Replacements in a nanobody against a SnoaL-like domain protein

Target, a SnoaL-like domain-containing protein from Betaproteobacteria: MNLMVTIPQHGKAGELHDMRTFLADVDQFFVIEAWRVQVEECLGEGALSIEKRSGADATMSDREFRAAYEGIYQTIDGSFVGMQGGVQKCSLLAVDSTCWEISGSVEFERHMVSRYGSWPTTR
Starting nanobody, the first parent sequence: QVQLVESGGGLVQPGGSLRLSCAASGSISSMVLMGWYRQAPGEQRESVASMFRRGRIFYADSVKGRFTISRDNAKNTVALQMNSLKPEDTAVYYCHALEIVGHSGTYYWGQGTQVTVSS

The predicted pose of the binder on its target:
């Protein structure tokens, strides 16, 4: 059995799904206080600042993260670990502008596949 | 089709070291992602270390500075050097890889290898 689920970055109509999309989903299942963010490359307003900051292995409050990532429409390679009370609750990993590896609760994982589709699903 | 087989797990005392190895039955040079996950009983699955095709390496905070991921494309292996081991590192460690061809991907998982850190 897989230890996580994988969903596509692109919807069927070509729309991009990124952290600013997923935060509403995360909110349904978890109370996240802080994010550990590691981004090699992303696109949008504030991308350079995020890439520079995450090179120092930044932990951001949830509020800081949401503000910083509001303008980012695509993460090429990056890791986002949601924390509550110092405990990891979920992990979202963007891979090669193609897919997201997602882990958390079984309920969260099922929700994400149901909403965004399963990767590597052929079309 | 690639098969992944982990080895190198075992019982070690706190402060000790282990080297996990993941042998692939075929080429790993085209994998977009390779890495290690772990799962302890009753705990959430956790990404430990990931290596992207372009060379970026991500580590979980809990292992950064203690664990080192590496790969040898000629031998089709990925290794995890684990130093300064702690009881909380006790888990089953899984090798994984993602290959993307066109618009489809294939996930590969090993069977897992047990690491136990205990006196």
């Amino acid at each position: 059995m897989n230890l996580m689920v994988t969903i596509p970055q692109h919807g069927k109509a070509g729309e991009l799904h990124d952290m600013r999309t997923f935060l509403a989903d995360v909110d349904q299942f978890f109370v996240i206080e802080a994010w550990r963010v590691q981004v090699e490359e992303c696109l949008g307003e504030g991308a350079l600042s995020i890439e520079k900051r995450s090179g120092a292995d930044a932990t951001m409050s949830d509020r800081e993260f949401r503000a910083a990532y509001e303008g980012i429409y695509q993460t090429i390679d990056g890791s986002f670990v949601g924390m509550q009370g110092g405990v990891q609750k979920c992990s979202l990993l963007a891979v090669d502008s193609t897919c997201w590896e997602i882990s958390g609760s079984v309920e969260f994982e099922r929700h994400m596949v149901s909403r965004y589709g399963s990767w590597p699903t052929t079309r | 089709q690639v098969q992944l087989v982990e080895s190198g797990g075992g019982l070690v005392q706190p402060g000790g070291s282990l080297r996990l190895s993941c042998a692939a039955s075929g080429s790993i040079s085209s994998m977009v992602l390779m890495g290690w996950y772990r799962q302890a009983p009753g705990e959430q699955r956790e990404s430990v270390a990931s290596m992207f095709r372009r060379g970026r390496i991500f580590y979980a905070d809990s292992v950064k500075g203690r664990f080192t991921i590496s790969r040898d494309n000629a031998k089709n292996t990925v290794a995890l050097q684990m130093n300064s081991l702690k009881p909380e590192d006790t888990a089953v460690y899984y090798c994984h890889a993602l290959e993307i061809v066109g618009h489809s991907g294939t996930y590969y998982w090993g069977q897992g290898t047990q690491v136990t850190v205990s006196s």

All structures and outcomes here are computed by a structural model; they are plausible, but no experiment has checked them. Residues are numbered sequentially along each chain.

1. Quick sanity check on F52->Y/F58->D: gain, loss, or wash? Both positions are in the nanobody's CDR2. In the parent sequence, F52 lies against target residues D77, L93 and V95, and F58 against target residues Q38, G78, S79 and L93.
Prediction: Loss. The model no longer settles on a clear placement for the mutant, so no new contacts can be read for Y52 or D58. A likely contributor is D58, which puts a small, charged side chain where a large nonpolar ring had been, though the pair is not separated here. The parent sequence stays.

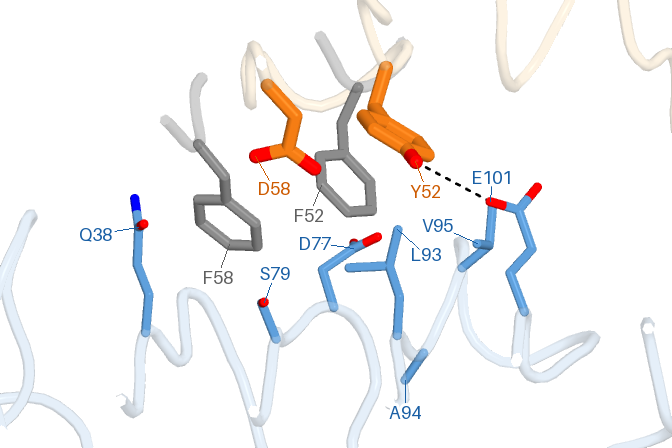
Close-up of F52->Y/F58->D, with the old side chains in gray, the new ones in orange and target residues, including D77, S79, L93 and V95, in blue. Dashes in these pictures mark polar contacts in a single prediction; the discussion ignores those that don't recur across predictions.

2. Rate F58->D/Y107->H: helps, hurts, or neutral? F58, in CDR2, covers target residues Q38, G78, S79 and L93. Y107, in CDR3, rests on the target's M4 and T6 and hydrogen-bonds to its E101.
Prediction: Hurts. The mutant has no well-defined placement on the target, so what H107 would do there remains unknown. Aspartate at 58 again gives up a nonpolar ring for a charge, which may be part of the problem, but the share owed to H107 cannot be told. The parent sequence is kept.

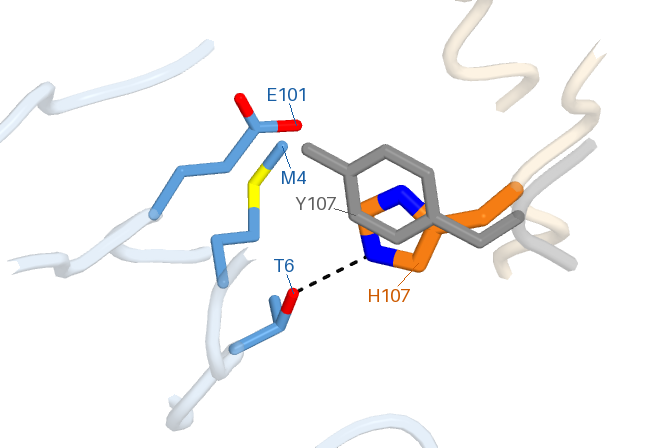
Close-up of Y107->H, with target residues M4, T6 and E101.

3. When comparing with the parent sequence, could you kindly tell me if the R54->E/F58->I version is predicted to bind the target better? Both positions are in CDR2. R54 forms a salt bridge with the target's D77, while F58 packs against target residues Q38, G78, S79 and L93.
Prediction: No, predicted binding declines. Neither new side chain can be assigned reliable contacts, because the modelled complex is not well defined. E54 would bring a negative charge towards the negative D77, which plausibly counts against the mutant. I58 stays nonpolar but lacks the aromatic ring, and its own effect is not isolated. The parent sequence does not change.

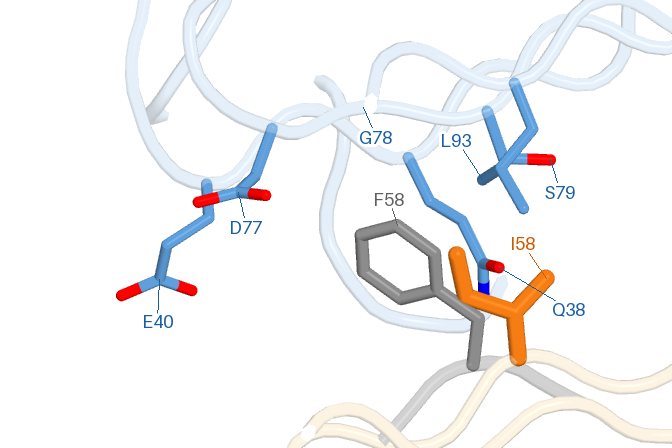
Close-up of F58->I, with target residues Q38, E40, D77, G78, S79 and L93.

4. Does the H103->R/Y107->R variant represent a predicted improvement in binding to the target? Both positions are in CDR3. H103 only grazes the target's W119. Y107 touches target residues M4 and T6 and hydrogen-bonds to E101.
Prediction: Yes, a predicted improvement. R107 keeps its contact with M4 and now hydrogen-bonds to T6, while R103 still only grazes W119. Elsewhere, the nanobody's L98 gains contact with E101, Y37 loses its hydrogen bond to E101, and K64 no longer packs against D57. Arginine may suit position 107 because it is long enough to touch M4 and polar enough to bond with T6, but the two replacements are not tested apart. This mutant becomes the parent sequence.

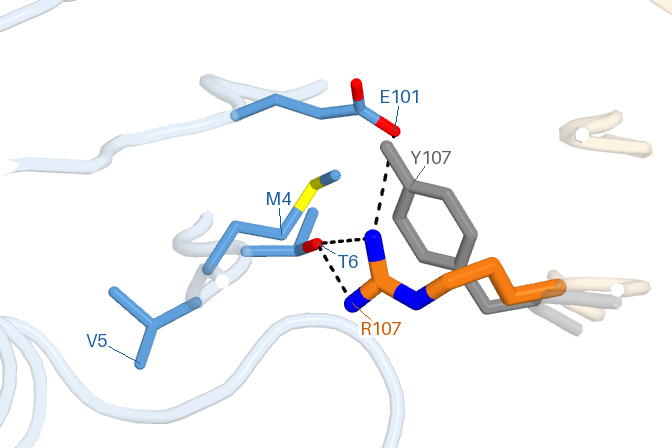
Close-up of Y107->R, with target residues M4, V5, T6 and E101.

5. Quick sanity check on L33->I/F52->R: gain, loss, or wash? L33, in CDR1, packs against the target's L93 and V95. F52, in CDR2, packs against D77 and L93, so the two share a nonpolar patch.
Prediction: Loss. No dependable placement emerges, and the new contacts are therefore unreadable. R52 would set a charged side chain beside the nonpolar L93, a probable cost even with the negative D77 nearby. L33->I is a milder change, and its part in the result stays open. The parent sequence from the fourth mutant remains.

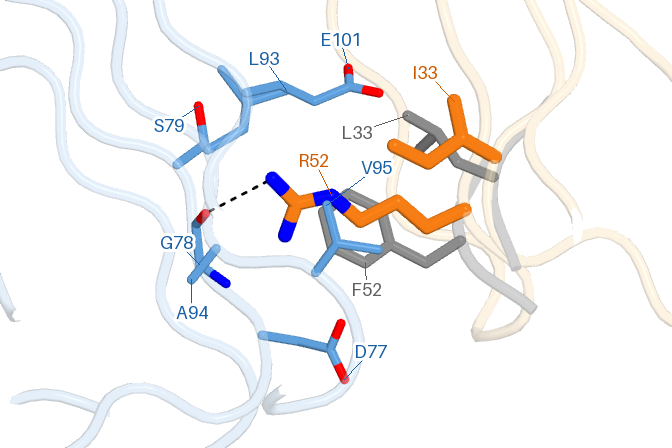
Close-up of L33->I/F52->R, with target residues D77, L93, V95 and E101 among those drawn.

6. Rate F52->P/I57->M: helps, hurts, or neutral? F52, in CDR2, lies on target residues D77 and L93. I57, in the same loop, has no steady contact with the target.
Prediction: Hurts. The model again fails to fix how the mutant sits, so neither P52 nor M57 has contacts to describe. Proline is smaller than phenylalanine and has no aromatic ring, so it probably covers L93 less well; still, the pair is only tested together. The parent sequence is unchanged.

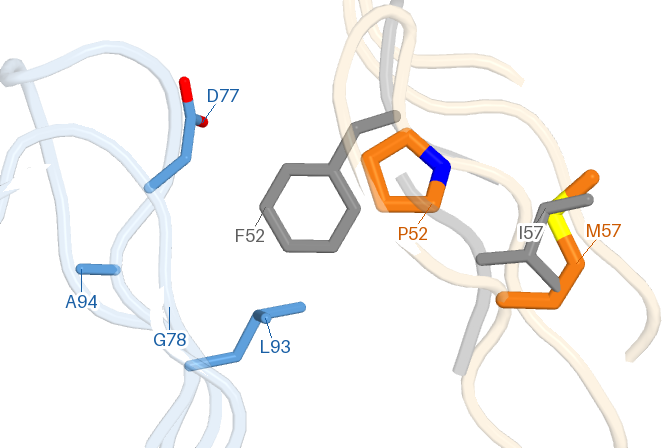
Close-up of F52->P/I57->M, with target residues D77, G78, L93 and A94.

7. When comparing with the parent sequence, could you kindly tell me if the F52->L/G105->F version is predicted to bind the target better? F52, in CDR2, packs on the target's D77 and L93. G105, in CDR3, has only a faint contact with the target's P120.
Prediction: No, predicted binding is on a par. L52 now meets D77 and V95, and F105 reaches T6, C99 and W119. The nanobody's R56 also gains contact with D77, while V32 loses D96. Leucine is smaller than phenylalanine but still nonpolar, which may be why it is tolerated; alternatively, F105 may make up for a cost at 52. The parent sequence stays in place.

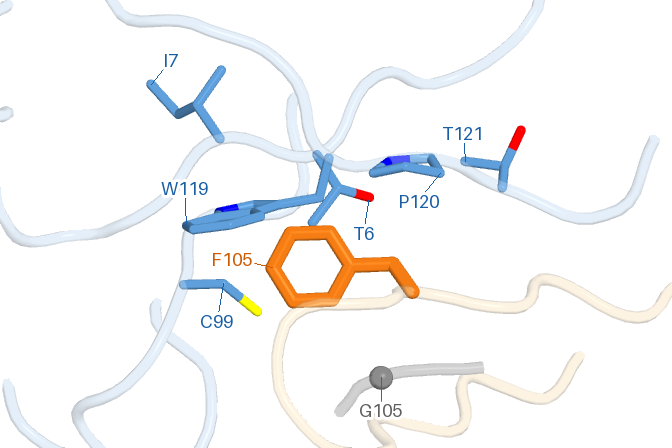
Close-up of G105->F, with target residues T6, C99, W119 and P120 among those drawn.

8. Does the F58->Q variant represent a predicted improvement in binding to the target? F58, in CDR2, packs in the parent sequence against target residues Q38 and S79. This replacement is made alone.
Prediction: No, a predicted regression, and a large one. The mutant loses any clear placement, and Q58 has no readable contacts. Because nothing else changes, the drop belongs to this position. Glutamine is polar and lacks the ring, so it probably cannot replace the broad nonpolar surface of phenylalanine. The parent sequence is retained.

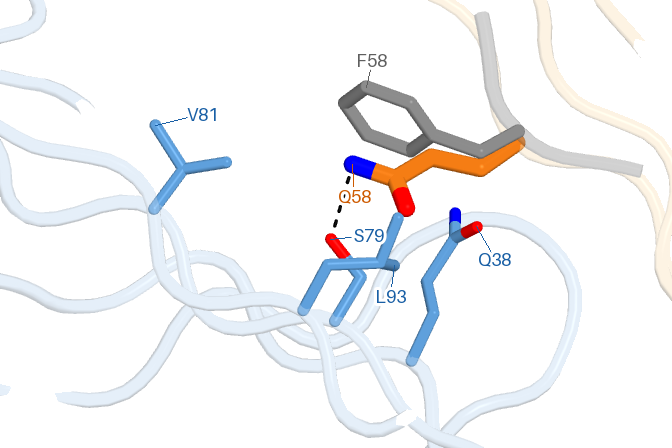
Close-up of F58->Q, with target residues Q38, S79, V81 and L93.

9. Quick sanity check on R56->L: gain, loss, or wash? R56, in CDR2, packs against the target's E40, a residue of opposite charge. The replacement is again a single one.
Prediction: Gain, and a large one. L56 packs on target residues Q38, V39, E40, D77 and G78. Around it, Q44 gains a hydrogen bond to E109, I57 makes a backbone hydrogen bond to Q38, and F58 gains S91 while losing Q38. D61 drops R36, and L98 drops E101. A nonpolar side chain apparently suits this stretch of strands better than a charged one. This mutant is the new parent sequence.

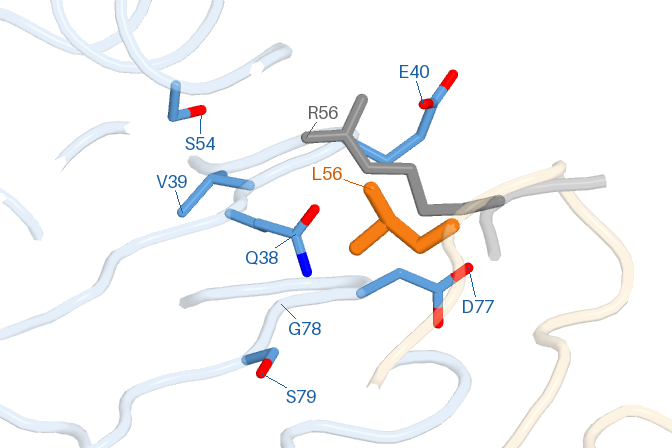
Close-up of R56->L, with target residues Q38, V39, E40, D77 and G78 among those drawn.

10. Rate L56->V: helps, hurts, or neutral? L56, in CDR2, now packs on target residues Q38, V39, E40, D77 and G78. Valine is also nonpolar, but shorter.
Prediction: Hurts, and badly. V56 keeps only E40. F58 exchanges S91 for S79, D61 exchanges M83 for R36, and R107 gains a hydrogen bond to T6, but Q44 loses its hydrogen bond to E109. The likeliest reason is size: valine seems too short to cover what leucine covers. The parent sequence keeps L56.

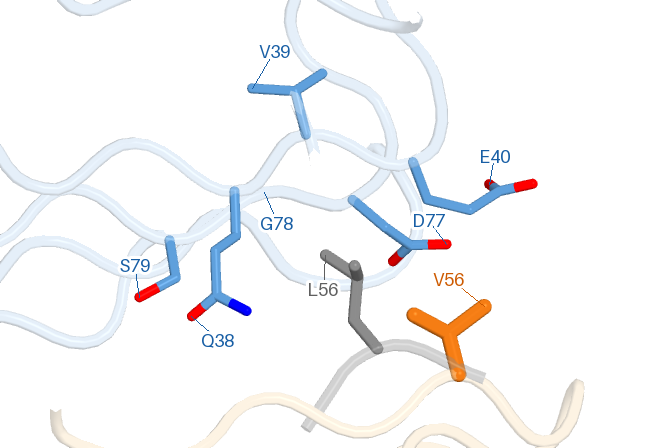
Close-up of L56->V, with target residues Q38, V39, E40, D77, G78 and S79.

11. When comparing with the parent sequence, could you kindly tell me if the L56->R/I100->V version is predicted to bind the target better? L56, in CDR2, covers target residues Q38, V39, E40, D77 and G78. I100, in CDR3, packs on the target's T98 and W119.
Prediction: No, predicted binding declines by a wide margin. R56 forms a salt bridge with E40 but touches nothing else, and V100 keeps only W119. The whole nanobody shifts on the target: F58 gains Q38, G78 and S79, while Q44 loses E109, R45 loses N2 and I57 loses its backbone bond to Q38. The salt bridge apparently does not repay the lost nonpolar contact, though V100 may add to the cost. The parent sequence holds.

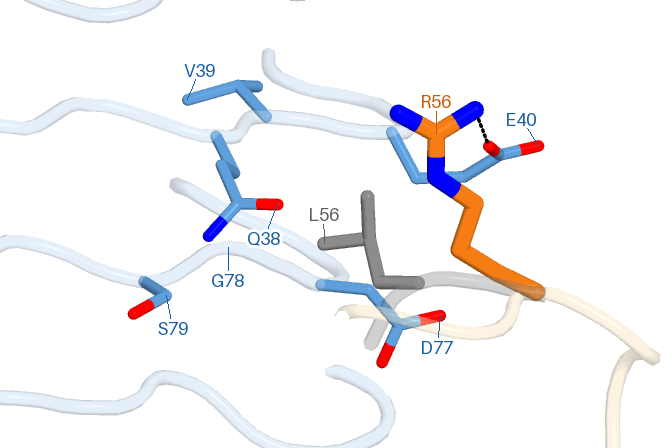
Close-up of L56->R, with target residues Q38, V39, E40, D77, G78 and S79.

12. Does the V32->A/R107->K variant represent a predicted improvement in binding to the target? V32, in CDR1, packs on the target's V95 and D96. R107, in CDR3, packs on M4 and forms a salt bridge with E101.
Prediction: Yes, a predicted improvement. A32 barely reaches V95 and D96, but the nanobody's I100 now packs on both. K107 gives up the salt bridge, yet hydrogen-bonds to T6 and to the backbone of M4 and packs on both residues. W109 gains N2 as R45 loses it. The smaller alanine may leave room for I100, but the two replacements are not separated. This mutant becomes the parent sequence.

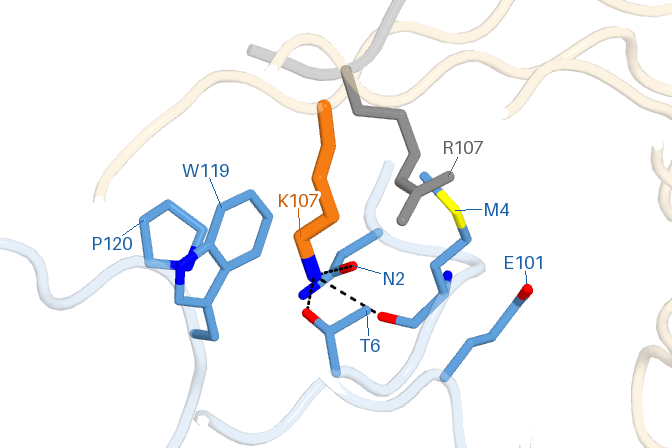
Close-up of R107->K, with target residues M4, T6, E101 and W119 among those drawn.

13. Quick sanity check on K107->N: gain, loss, or wash? K107, in CDR3, packs on the target's M4 and T6, and hydrogen-bonds to T6 and to the backbone of M4. It is the only position changed.
Prediction: Loss. N107 has just faint contacts with M4, T6, E101, T121 and R123, and I100 no longer packs on V95 or D96. Asparagine is polar but shorter than lysine and uncharged, so it probably cannot hold the same contacts. The parent sequence keeps K107.

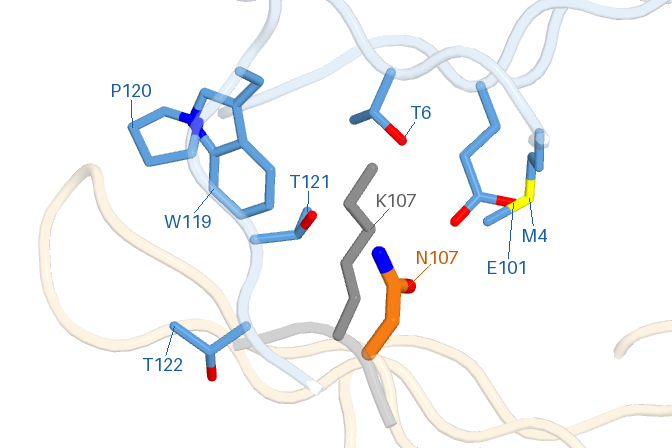
Close-up of K107->N, with target residues M4, T6, E101 and T121 among those drawn.

14. Rate R54->K/I100->M: helps, hurts, or neutral? R54, in CDR2, forms salt bridges with the target's D77 and D96. I100, in CDR3, packs on V95, D96, T98 and W119.
Prediction: Neutral. K54 only skims E40, E41 and D77, whereas M100 keeps all four of isoleucine's contacts. A32 gains D96, and W109 loses N2. Methionine is nonpolar and large enough to stand in for isoleucine, which fits the result at 100; the contacts do not show why losing the salt bridges at 54 carries no visible cost. The parent sequence is not replaced.

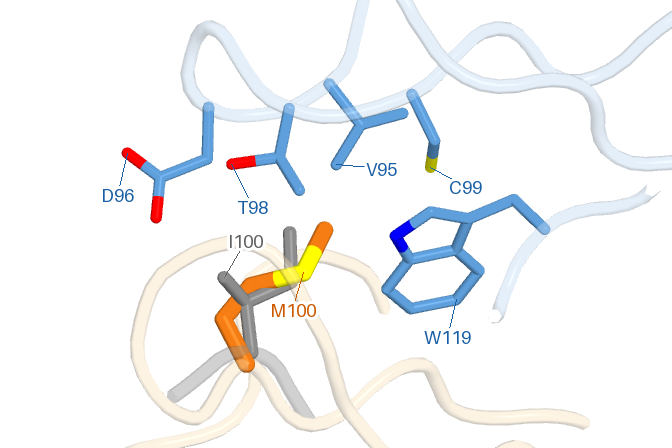
Close-up of I100->M, with target residues V95, D96, T98, C99 and W119.

15. When comparing with the parent sequence, could you kindly tell me if the I100->V/G105->A version is predicted to bind the target better? Both positions are in CDR3. I100 packs on the target's V95, D96, T98 and W119, and G105 lightly touches W119 and P120.
Prediction: No, predicted binding declines, and steeply. V100 retains only T98, while A105 packs on W119. A32 gains D96 and K64 gains D57, but Q44 loses V106, L56 loses V39 and R103 loses its backbone hydrogen bond to W119. Valine is shorter than isoleucine, which may explain the thinner contact at 100, though A105 could also contribute. The parent sequence stands.

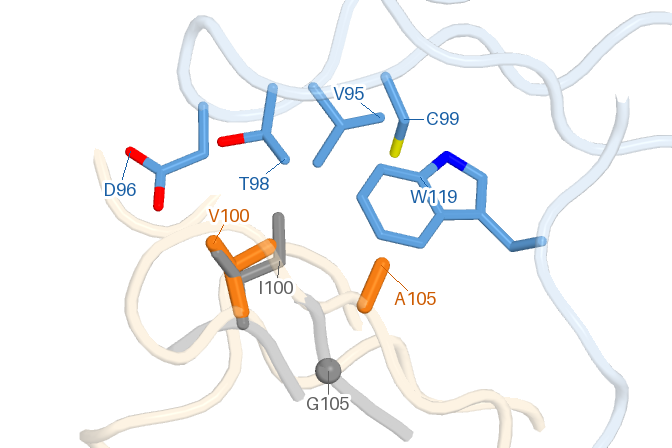
Close-up of I100->V/G105->A, with target residues V95, D96, T98, C99 and W119.

16. Does the E99->R variant represent a predicted improvement in binding to the target? E99, in CDR3, has only a marginal contact with the target's W119. The replacement reverses its charge.
Prediction: No; predicted binding is neither better nor worse. R99 touches W119 just as lightly. A32 gains D96, while K107 stops packing on M4 and W109 on N2. With so little contact before or after, the charge at 99 probably matters little. The parent sequence carries on.

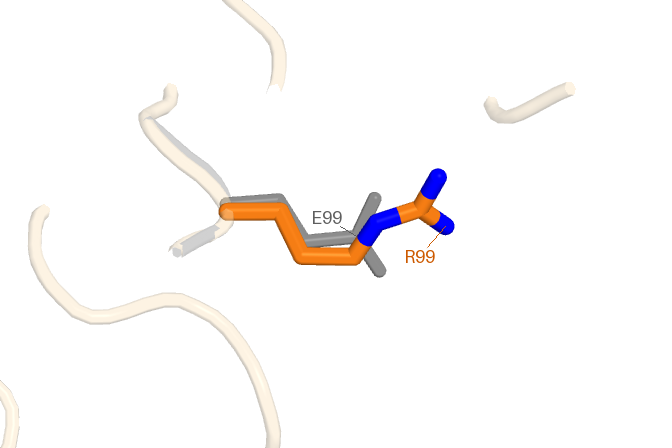
Close-up of E99->R, where no target residue is close enough to be drawn.

17. Quick sanity check on L56->Y/I57->L: gain, loss, or wash? Both are in CDR2. L56 packs on the target's Q38, V39, E40 and G78, and I57 makes a backbone hydrogen bond to Q38.
Prediction: Loss, and a large one. Y56 packs on Q38, E40, G78 and S79 and hydrogen-bonds to S79, but L57 merely brushes Q38 and its backbone bond is gone. Further away, F58 loses S91, I100 loses V95 and K107 loses its bond to the backbone of M4. Tyrosine's larger ring may disturb the fit, but the contacts at 56 alone do not explain so large a drop. The parent sequence is unchanged.

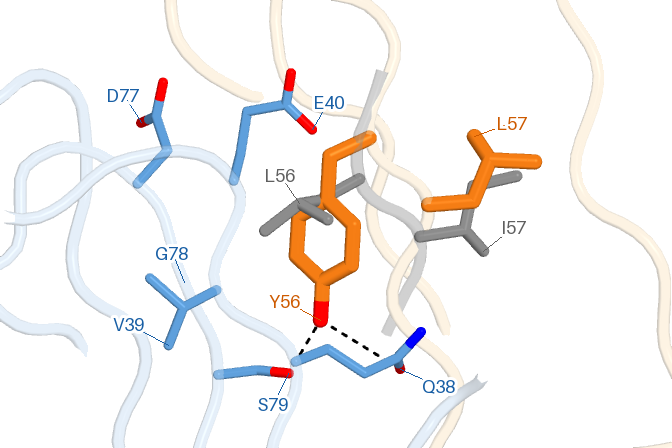
Close-up of L56->Y/I57->L, with target residues Q38, V39, E40, G78 and S79 among those drawn.

The overall best is therefore the mutant from the twelfth question, which differs from the starting nanobody by V32->A/R56->L/H103->R/Y107->K and is predicted to bind far better.
Final nanobody: QVQLVESGGGLVQPGGSLRLSCAASGSISSMALMGWYRQAPGEQRESVASMFRRGLIFYADSVKGRFTISRDNAKNTVALQMNSLKPEDTAVYYCHALEIVGRSGTKYWGQGTQVTVSS

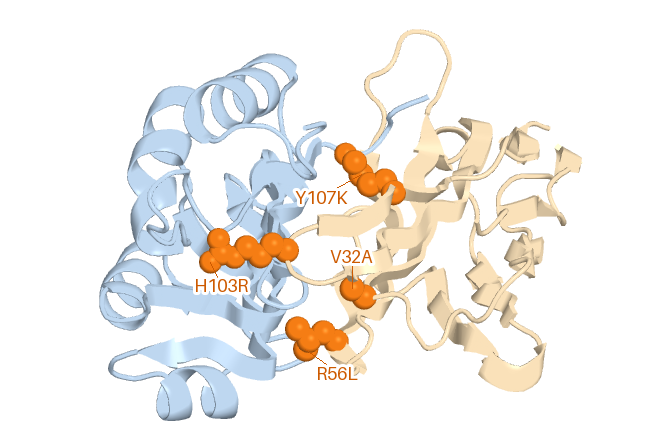
The whole final complex, with the target in pale blue, the nanobody in pale orange and the side chains that differ from the start as orange spheres.

What does this target want from a binder? The predictions favor a nonpolar CDR2 surface against its strands. Position 56 gives the clearest lesson: leucine is strongly preferred to arginine and to valine in single replacements, and tyrosine fares badly alongside a change at 57. Position 58 favors phenylalanine; glutamine alone is very costly, and aspartate and isoleucine appear only in losing pairs. Position 52 seems to want a nonpolar side chain facing L93 and V95. Leucine is tolerated there alongside G105->F, while tyrosine, arginine and proline all sit in losing pairs.

In CDR3, position 107 favors a long, positively charged side chain that can reach M4 and T6. Lysine is in the best mutant, and asparagine alone is worse. Position 100 appears to need a nonpolar side chain of some length: isoleucine and methionine keep broad contact, whereas valine appears twice in steep losses, each time with a partner. Position 99 looks free to vary.

At position 54, a positive charge facing D77 and D96 seems sensible, and glutamate is best avoided, although neither point is tested alone. More generally, the predictions advise against trading nonpolar cover for a single charge pair, as at E40, and against shortening side chains that already fill their place.